# Minibinder variants against a bacterial calcium binding protein

Target, a bacterial calcium binding protein: MSPWAPAALEALIEEATVDAYGEDEQLTGFFTMIEESLAVPFTTTVLGVEVSVVGVDLAEDGRVVARCARGSVRQDIGILDLPLPEPAPEGWQWIEAYRYWAR

Starting binder: QKASETLRDIREMLRGMSREELKRKHAELKRERDELKRQMQYYERLIARQGGKDPEAIREYLRLRSILIYDLRTIRVIRRRLQ

In silico complex, binder last:
């Protein structure tokens, strides 16, 4: 559930996908906006386990992933599969635009 | 090679370009993007006609796709700097 109004999310989508005509291009757009804008590191909890998000990247299938760490353990998790903490990190609007676009 | 590492390399490549150099590069890259899309459409049709049995056509399609994705990332970095 997003607190952003649909019109606001649509404006963010338009900006993220400018000059993008295919899905690969659009995914590159969302990745670029999130990579540039999301304040890392931040902490969130997944299934009762606290993890640190230290960056973002693209999976081979084009999904935007969060680079997650816990101690020496590293794992990429789909960024749409992570709960956002409260307060959400700066730049989180681009994650919400991506979520809305992918719905 | 991670997409985040590619963005870092792109930002380094663009470091020191003037606003006018960035505008020219941006226009050049948009033209290249359009040509790559045209070439990729050709190979998509060829691969479909051949039932995926031409490895050279598949290799060429994948090469073009890699260049396209790199160019799209560069276009976006430049656009943000020109804003």
């Amino acid at each position: 559930m997003s607190p952003w109004a649909p019109a606001a999310l649509e404006a963010l989508i338009e900006e993220a996908t400018v000059d993008a005509y295919g899905e690969d291009e659009q995914l590159t757009g969302f990745f670029t906006m999130i990579e540039e804008s999301l304040a890392v590191p931040f902490t969130t909890t997944v299934l009762g386990v606290e993890v640190s998000v230290v960056g973002v990247d693209l999976a081979e299938d084009g999904r935007v992933v969060a680079r997650c760490a816990r101690g020496s353990v590293r794992q990429d998790i789909g960024i749409l599969d992570l709960p956002l903490p409260e307060p959400a990190p700066e730049g989180w609007q681009w994650i919400e635009a991506y979520r809305y676009w992918a719905r | 090679q991670k997409a985040s590492e590619t963005l870092r390399d792109i930002r380094e490549m663009l470091r020191g370009m003037s606003r006018e150099e960035l505008k020219r590069k941006h226009a050049e890259l948009k033209r290249e993007r359009d040509e790559l899309k045209r070439q990729m459409q050709y190979y998509e049709r060829l691969i479909a006609r051949q039932g995926g049995k031409d490895p050279e056509a598949i290799r060429e399609y994948l090469r073009l796709r890699s260049i396209l994705i790199y160019d799209l990332r560069t276009i976006r970095v430049i656009r943000r700097r020109l804003q």

All structures and binding outcomes here are computational predictions, not measurements.

## L7Y

Against the target, L7Y makes for a binder predicted to be about unchanged. In the starting design, L7 on helix 1 rests against target F31 and E35. The tyrosine variant cannot be placed reliably, so contacts do not explain why it is tolerated. The starting design remains the baseline, the design on which the next change is made.

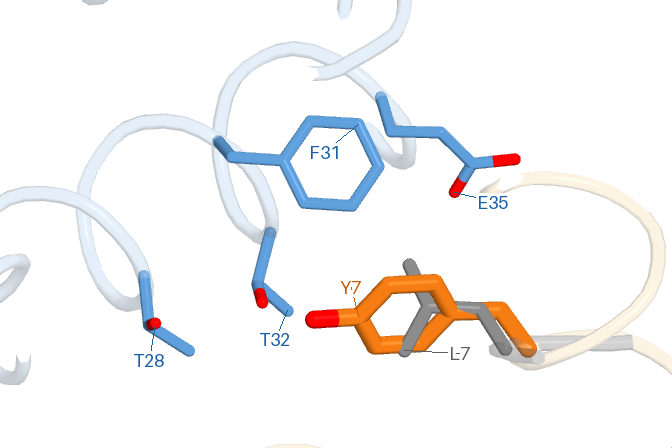
L7Y laid onto the earlier design's pose, with the old side chain gray, the new one orange, and target T28, F31, T32 and E35 blue. Only one of the repeated predictions is pictured each time, with dashes for its possible hydrogen bonds; the text goes by what most predictions agree on, which may be fewer bonds.

## R73M

With R73M, the binder is predicted to bind far more readily. On helix 3, the arginine lies against target T28, whereas methionine reaches target F31. A flexible, uncharged side chain probably suits this aromatic surface, since it can be buried without stripping water from a charge. Binder L72 also gains contact with target T28. This candidate becomes the baseline.

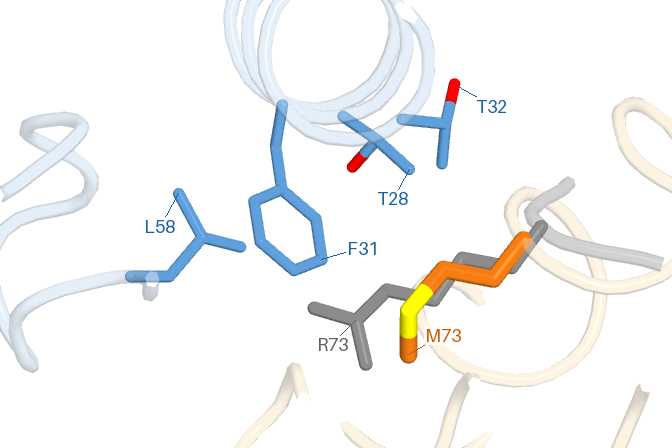
R73M with target T28, F31, T32 and L58.

## L7D

Candidate L7D behaves in the model as a severely compromised binder. The baseline leucine covers target F31, T32 and E35, while the variant has no dependable placement. Aspartate would put a negative charge beside an aromatic ring and a glutamate, a likely mismatch. L7 stays.

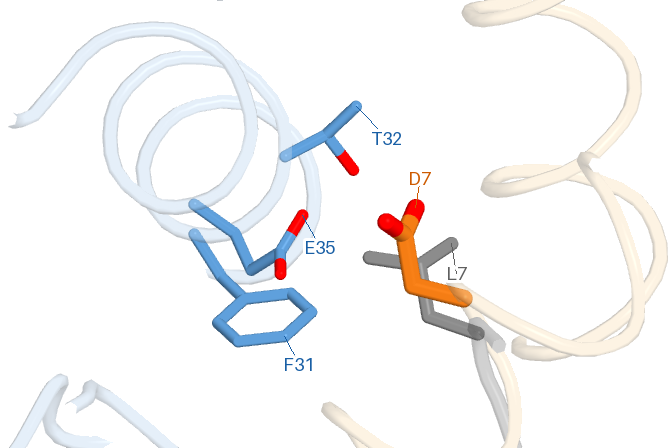
L7D with target F31, T32 and E35.

## R80M

The predicted effect of R80M on binding is unfavorable. R80, near the end of helix 3, lies against target M33 and forms a salt bridge with target E36. Methionine touches both but cannot pair with the charge, which suggests that packing alone is a poor substitute here. The change is dropped.

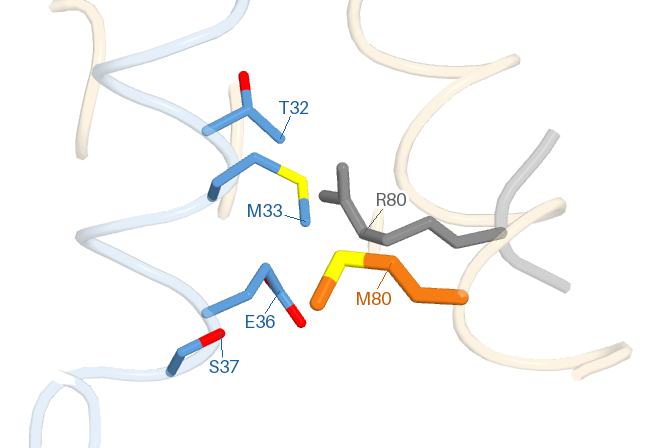
R80M with target T32, M33, E36 and S37.

## R80A

When R80A is modeled, the complex is strongly destabilized. Alanine only grazes target E36, giving up both the salt bridge and the packing on target M33. Binder R11 and R33 gain salt bridges elsewhere, but these evidently do not compensate. Comparison with methionine suggests that reach matters as well as charge. R80 stays.

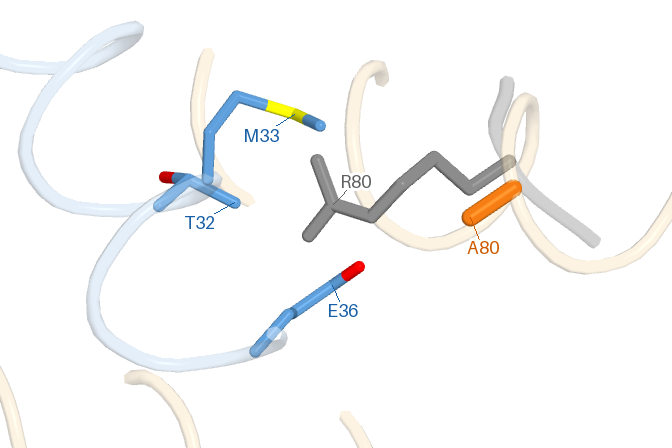
R80A with target T32, M33 and E36.

## S4R

S4R makes for a far worse predicted binder. Early in helix 1, S4 hydrogen bonds to target D57 through both backbone and side chain. Arginine keeps the backbone bond and forms a salt bridge with D57, but also approaches the positive target R67, and binder K2 loses its pairing with target D76. Repulsion and crowding may outweigh the new bridge. The baseline keeps serine.

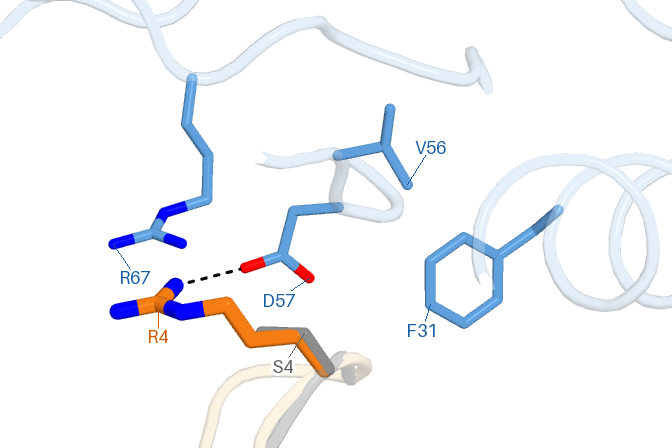
S4R with target F31, V56, D57 and R67.

## K2T, R11H, I69V and R80M

Carrying K2T, R11H, I69V and R80M, the binder is expected to bind less readily. Binder positions 2, 11 and 80 lose their salt bridges to target D76, E35 and E36, respectively. H11 hydrogen bonds to target E36 instead, and V69, like the isoleucine, only brushes target T28. Lost charge pairing is a plausible cause, though R80M is unfavorable even alone. None is kept.

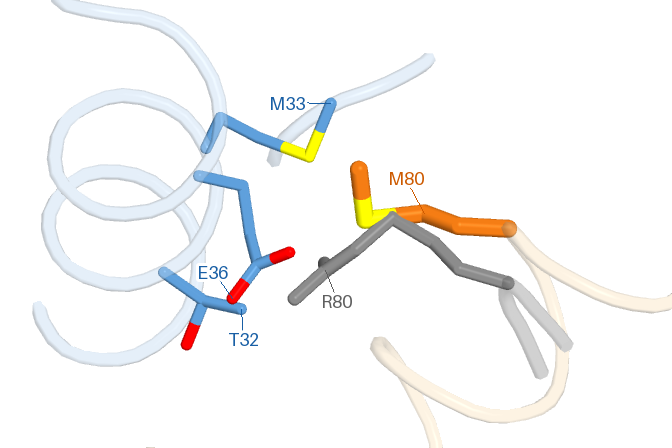
R80M in this candidate, with target T32, M33 and E36.

## K2L

Candidate K2L is a weaker binder in the prediction. In the binder's N-terminal loop, leucine preserves the lysine's contact with target D57 but loses its salt bridge to target D76. These acidic neighbors probably prefer a polar partner. The baseline is unchanged.

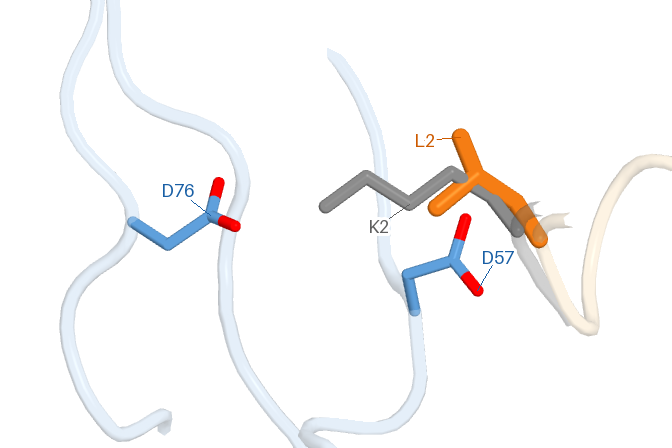
K2L with target D57 and D76.

## K30L

The computed effect of K30L is unfavorable. K30 on helix 2 pairs with target D19, whereas leucine finds no lasting contact. Binder R33 picks up D19, but binder K37 loses its salt bridge to target E25, so the cost may extend beyond the changed residue. K30 is retained.

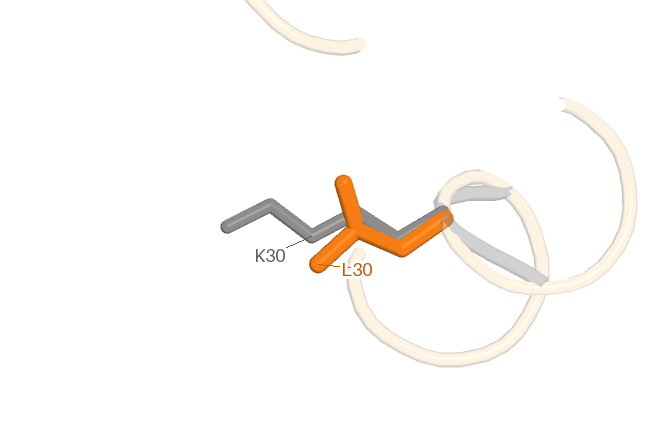
K30L with the old binder laid onto the new pose and no target residue close enough to draw.

## L7P

Modeling L7P gives a greatly destabilized complex. Nothing can be said reliably about what replaces the leucine's packing on target F31, T32 and E35, because the pose is uncertain. Proline lacks the backbone NH used in helical hydrogen bonding and may distort helix 1. The change is dropped.

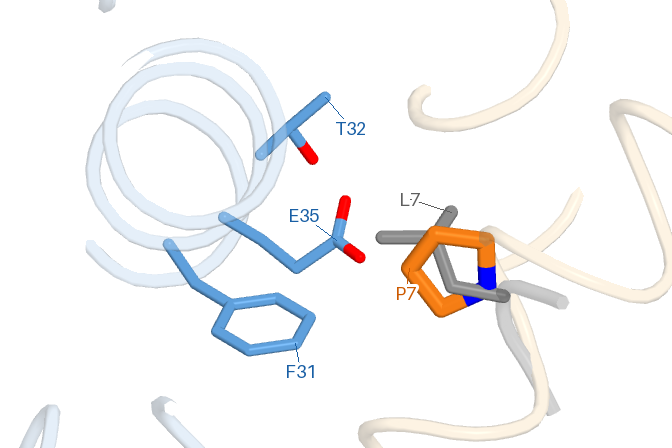
L7P with target F31, T32 and E35.

## K2S, S4R, I69M and R76A

Together, K2S, S4R, I69M and R76A make for a worse predicted binder. S2 hydrogen bonds to target D57 but forfeits the bridge to target D76, and R4 again sits near target R67. On helix 3, M69 stays peripheral, while A76 touches target T32 in place of the arginine's hydrogen bonds to the target backbone at E15, A16 and V18. The penalty is milder than for S4R alone, but no single change can be credited. The baseline stands.

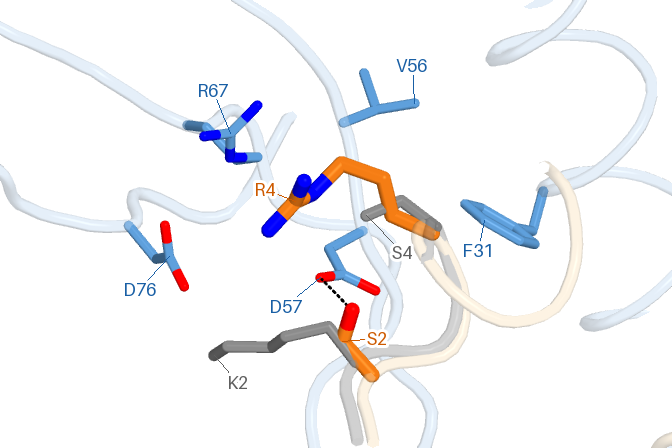
S4R and K2S with target F31, V56, D57, R67 and D76.

## A3N, S4R, M73Y and R80V

With A3N, S4R, M73Y and R80V, the binder is predicted to bind far less readily. In the baseline, A3 and S4 hold target D57, A3 and M73 meet target F31, and R80 pairs with target E36. All are altered at once, and with no trustworthy pose the loss cannot be traced to particular contacts. None carries forward.

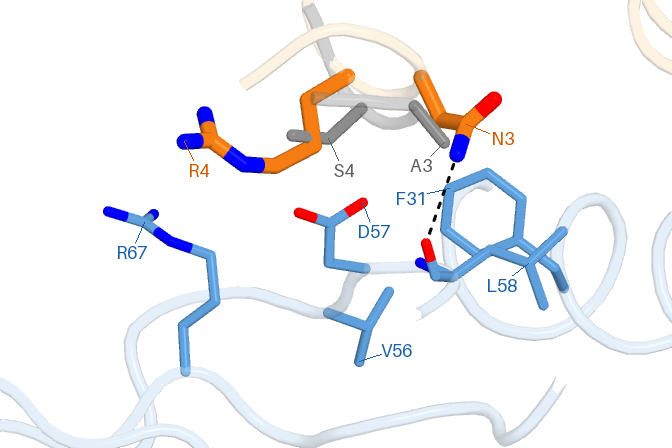
S4R and A3N with target F31, V56, D57, L58 and R67.

## R11L

Candidate R11L behaves as a much poorer binder in the model. R11 on helix 1 forms a salt bridge with target E35, while leucine merely skims target E36. Binder K2 also loses its bridge to target D76. The adjacent glutamates appear to favor a long, positive side chain, and R11 stays.

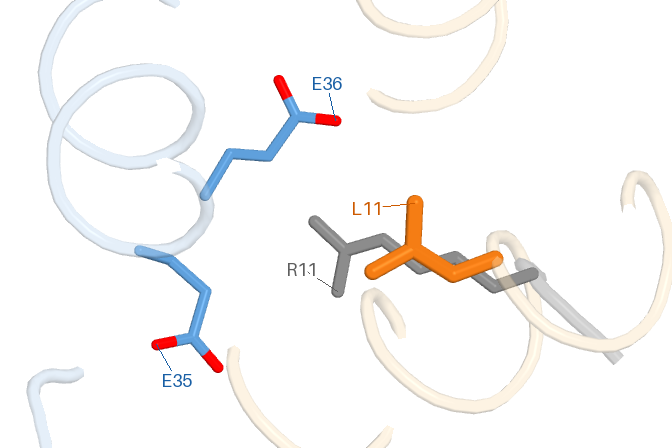
R11L with target E35 and E36.

## L72R

The predicted effect of L72R is strongly unfavorable. L72 on helix 3 sits against target E25 and T28. Arginine keeps those contacts, reaches target A20 and hydrogen bonds to the backbone of target V18. Meanwhile, binder R76 loses its hold on target A16, V18 and G29. The two arginines, a helical turn apart, may repel each other and compete for one site. Leucine is retained.

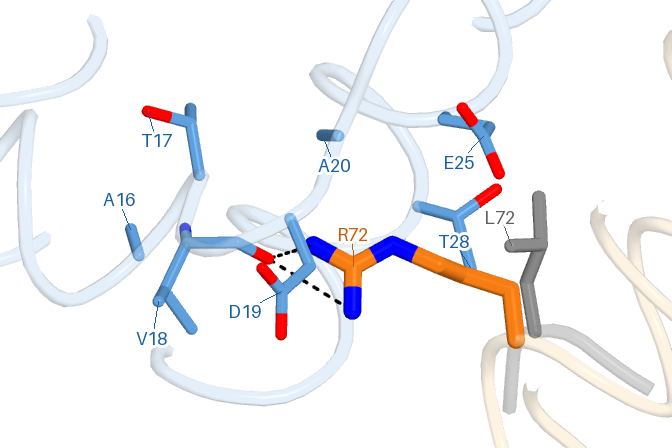
L72R with target A16, T17, V18, D19, A20, E25 and T28.

## L7F, R33W, R65V and R79E

When L7F, R33W, R65V and R79E are modeled together, the complex is strongly destabilized. In the baseline, L7 lies on target F31, R33 is near target D19 and E25, R65 pairs with target D24, and R79 touches target V18. The new contacts are uncertain, but removing arginines and adding a glutamate plausibly works against so acidic a surface. The set is dropped.

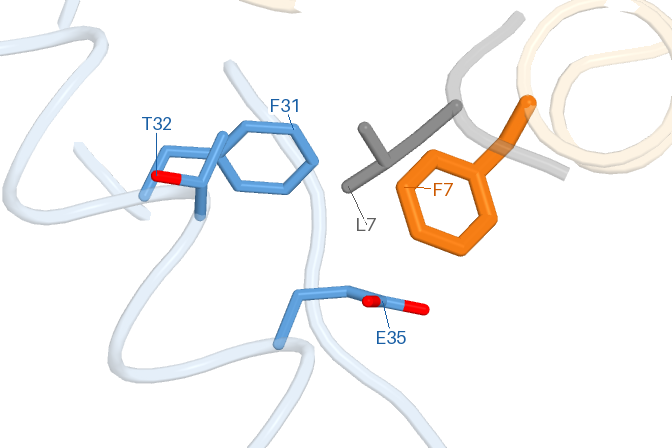
L7F laid onto the earlier design's pose, with target F31, T32 and E35.

## K2N and L68R

K2N with L68R makes for a far better predicted binder. L68 on helix 3 has no stable target contact, whereas R68 forms a salt bridge with target E25 and hydrogen bonds to the backbone of target D19. Binder K37 leaves E25 and, with M40 and Q41, settles against target Y21. N2 exchanges the bridge to target D76 for a hydrogen bond to target D57. The broader interface may explain the gain, though neither change is tested alone. Both enter the baseline.

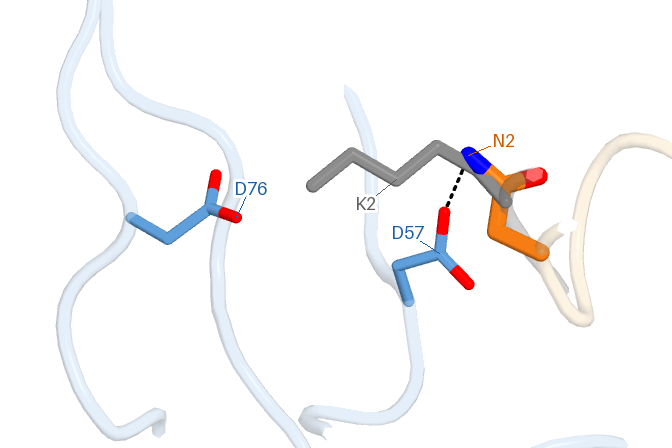
K2N with target D57 and D76.

## K37M

With K37M, the binder is expected to bind about as before. Either side chain on helix 2 lies against target Y21, suggesting that this contact does not need a charge. Binder M40, Q41 and E44 lose contacts with Y21, while helix 3 gains others, perhaps balancing the loss. The baseline keeps K37.

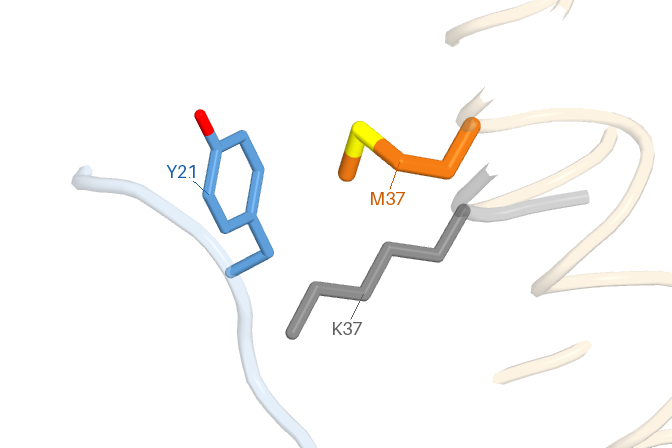
K37M with target Y21.

## R33M, R65K, I75V and R76I

The candidate with R33M, R65K, I75V and R76I behaves in the model as an improved binder. Binder M33 gives up the salt bridge to target D19, K65 preserves the one to target D24, and V75 just reaches D19. I76 retains packing on target T32 without the arginine's bonds to the target backbone, so those appear dispensable here. Elsewhere, binder R11 gains a bridge to target E36, and binder K30 and L72 close on target D19. The individual contributions cannot be separated, and all four changes are kept.

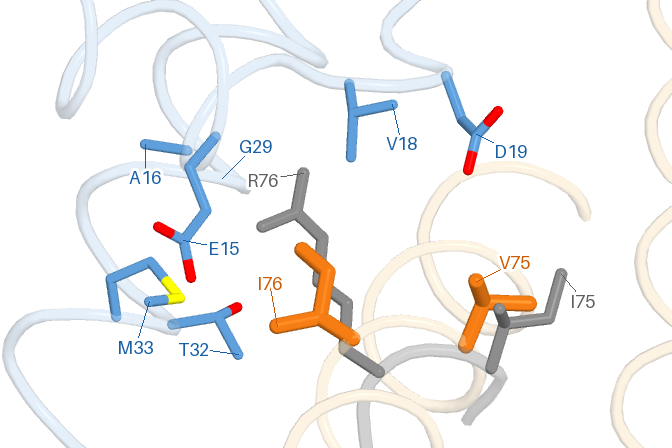
R76I and I75V with target E15, A16, V18, D19, G29, T32 and M33.

## K2N, R33M, R65K, L68R, R73M, I75V and R76I combined

The best design carries these seven changes and is predicted to bind far better than the start, with a confidently modeled interface.

Final binder: QNASETLRDIREMLRGMSREELKRKHAELKREMDELKRQMQYYERLIARQGGKDPEAIREYLRLKSIRIYDLMTVIVIRRRLQ

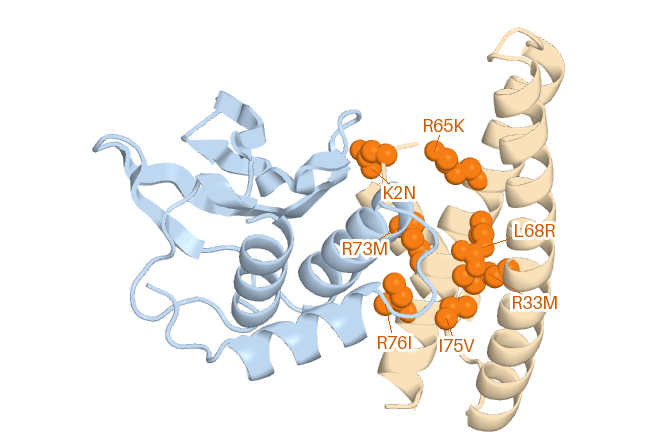
The final complex, with the target pale blue, the binder pale orange and side chains that differ from the start as orange spheres.

## What the target wants from a binder

The predictions favor a nonpolar center over target T28, F31 and T32, supplied by binder A3, L7, L72, M73 and I76. Methionine at 73 is the one gain isolated to a single change.

Around that center, they favor long, positive binder side chains facing the target's acids: R11 to E35 and E36, R80 to E36, K30 and R79 to D19, K65 to D24, and R68 to E25. Compact polar residues at binder positions 2 and 4 hydrogen bond to target D57, while binder K37, M40, Q41 and E44 surround target Y21.

The predictions disfavor aspartate or proline at binder position 7, although tyrosine is tolerated in the starting design, and disfavor the nonpolar replacements tried at 2, 11, 30 and 80. Positive charge also needs the right place: arginine is best avoided at binder position 4, beside target R67, and at 72, at least while binder R76 is present.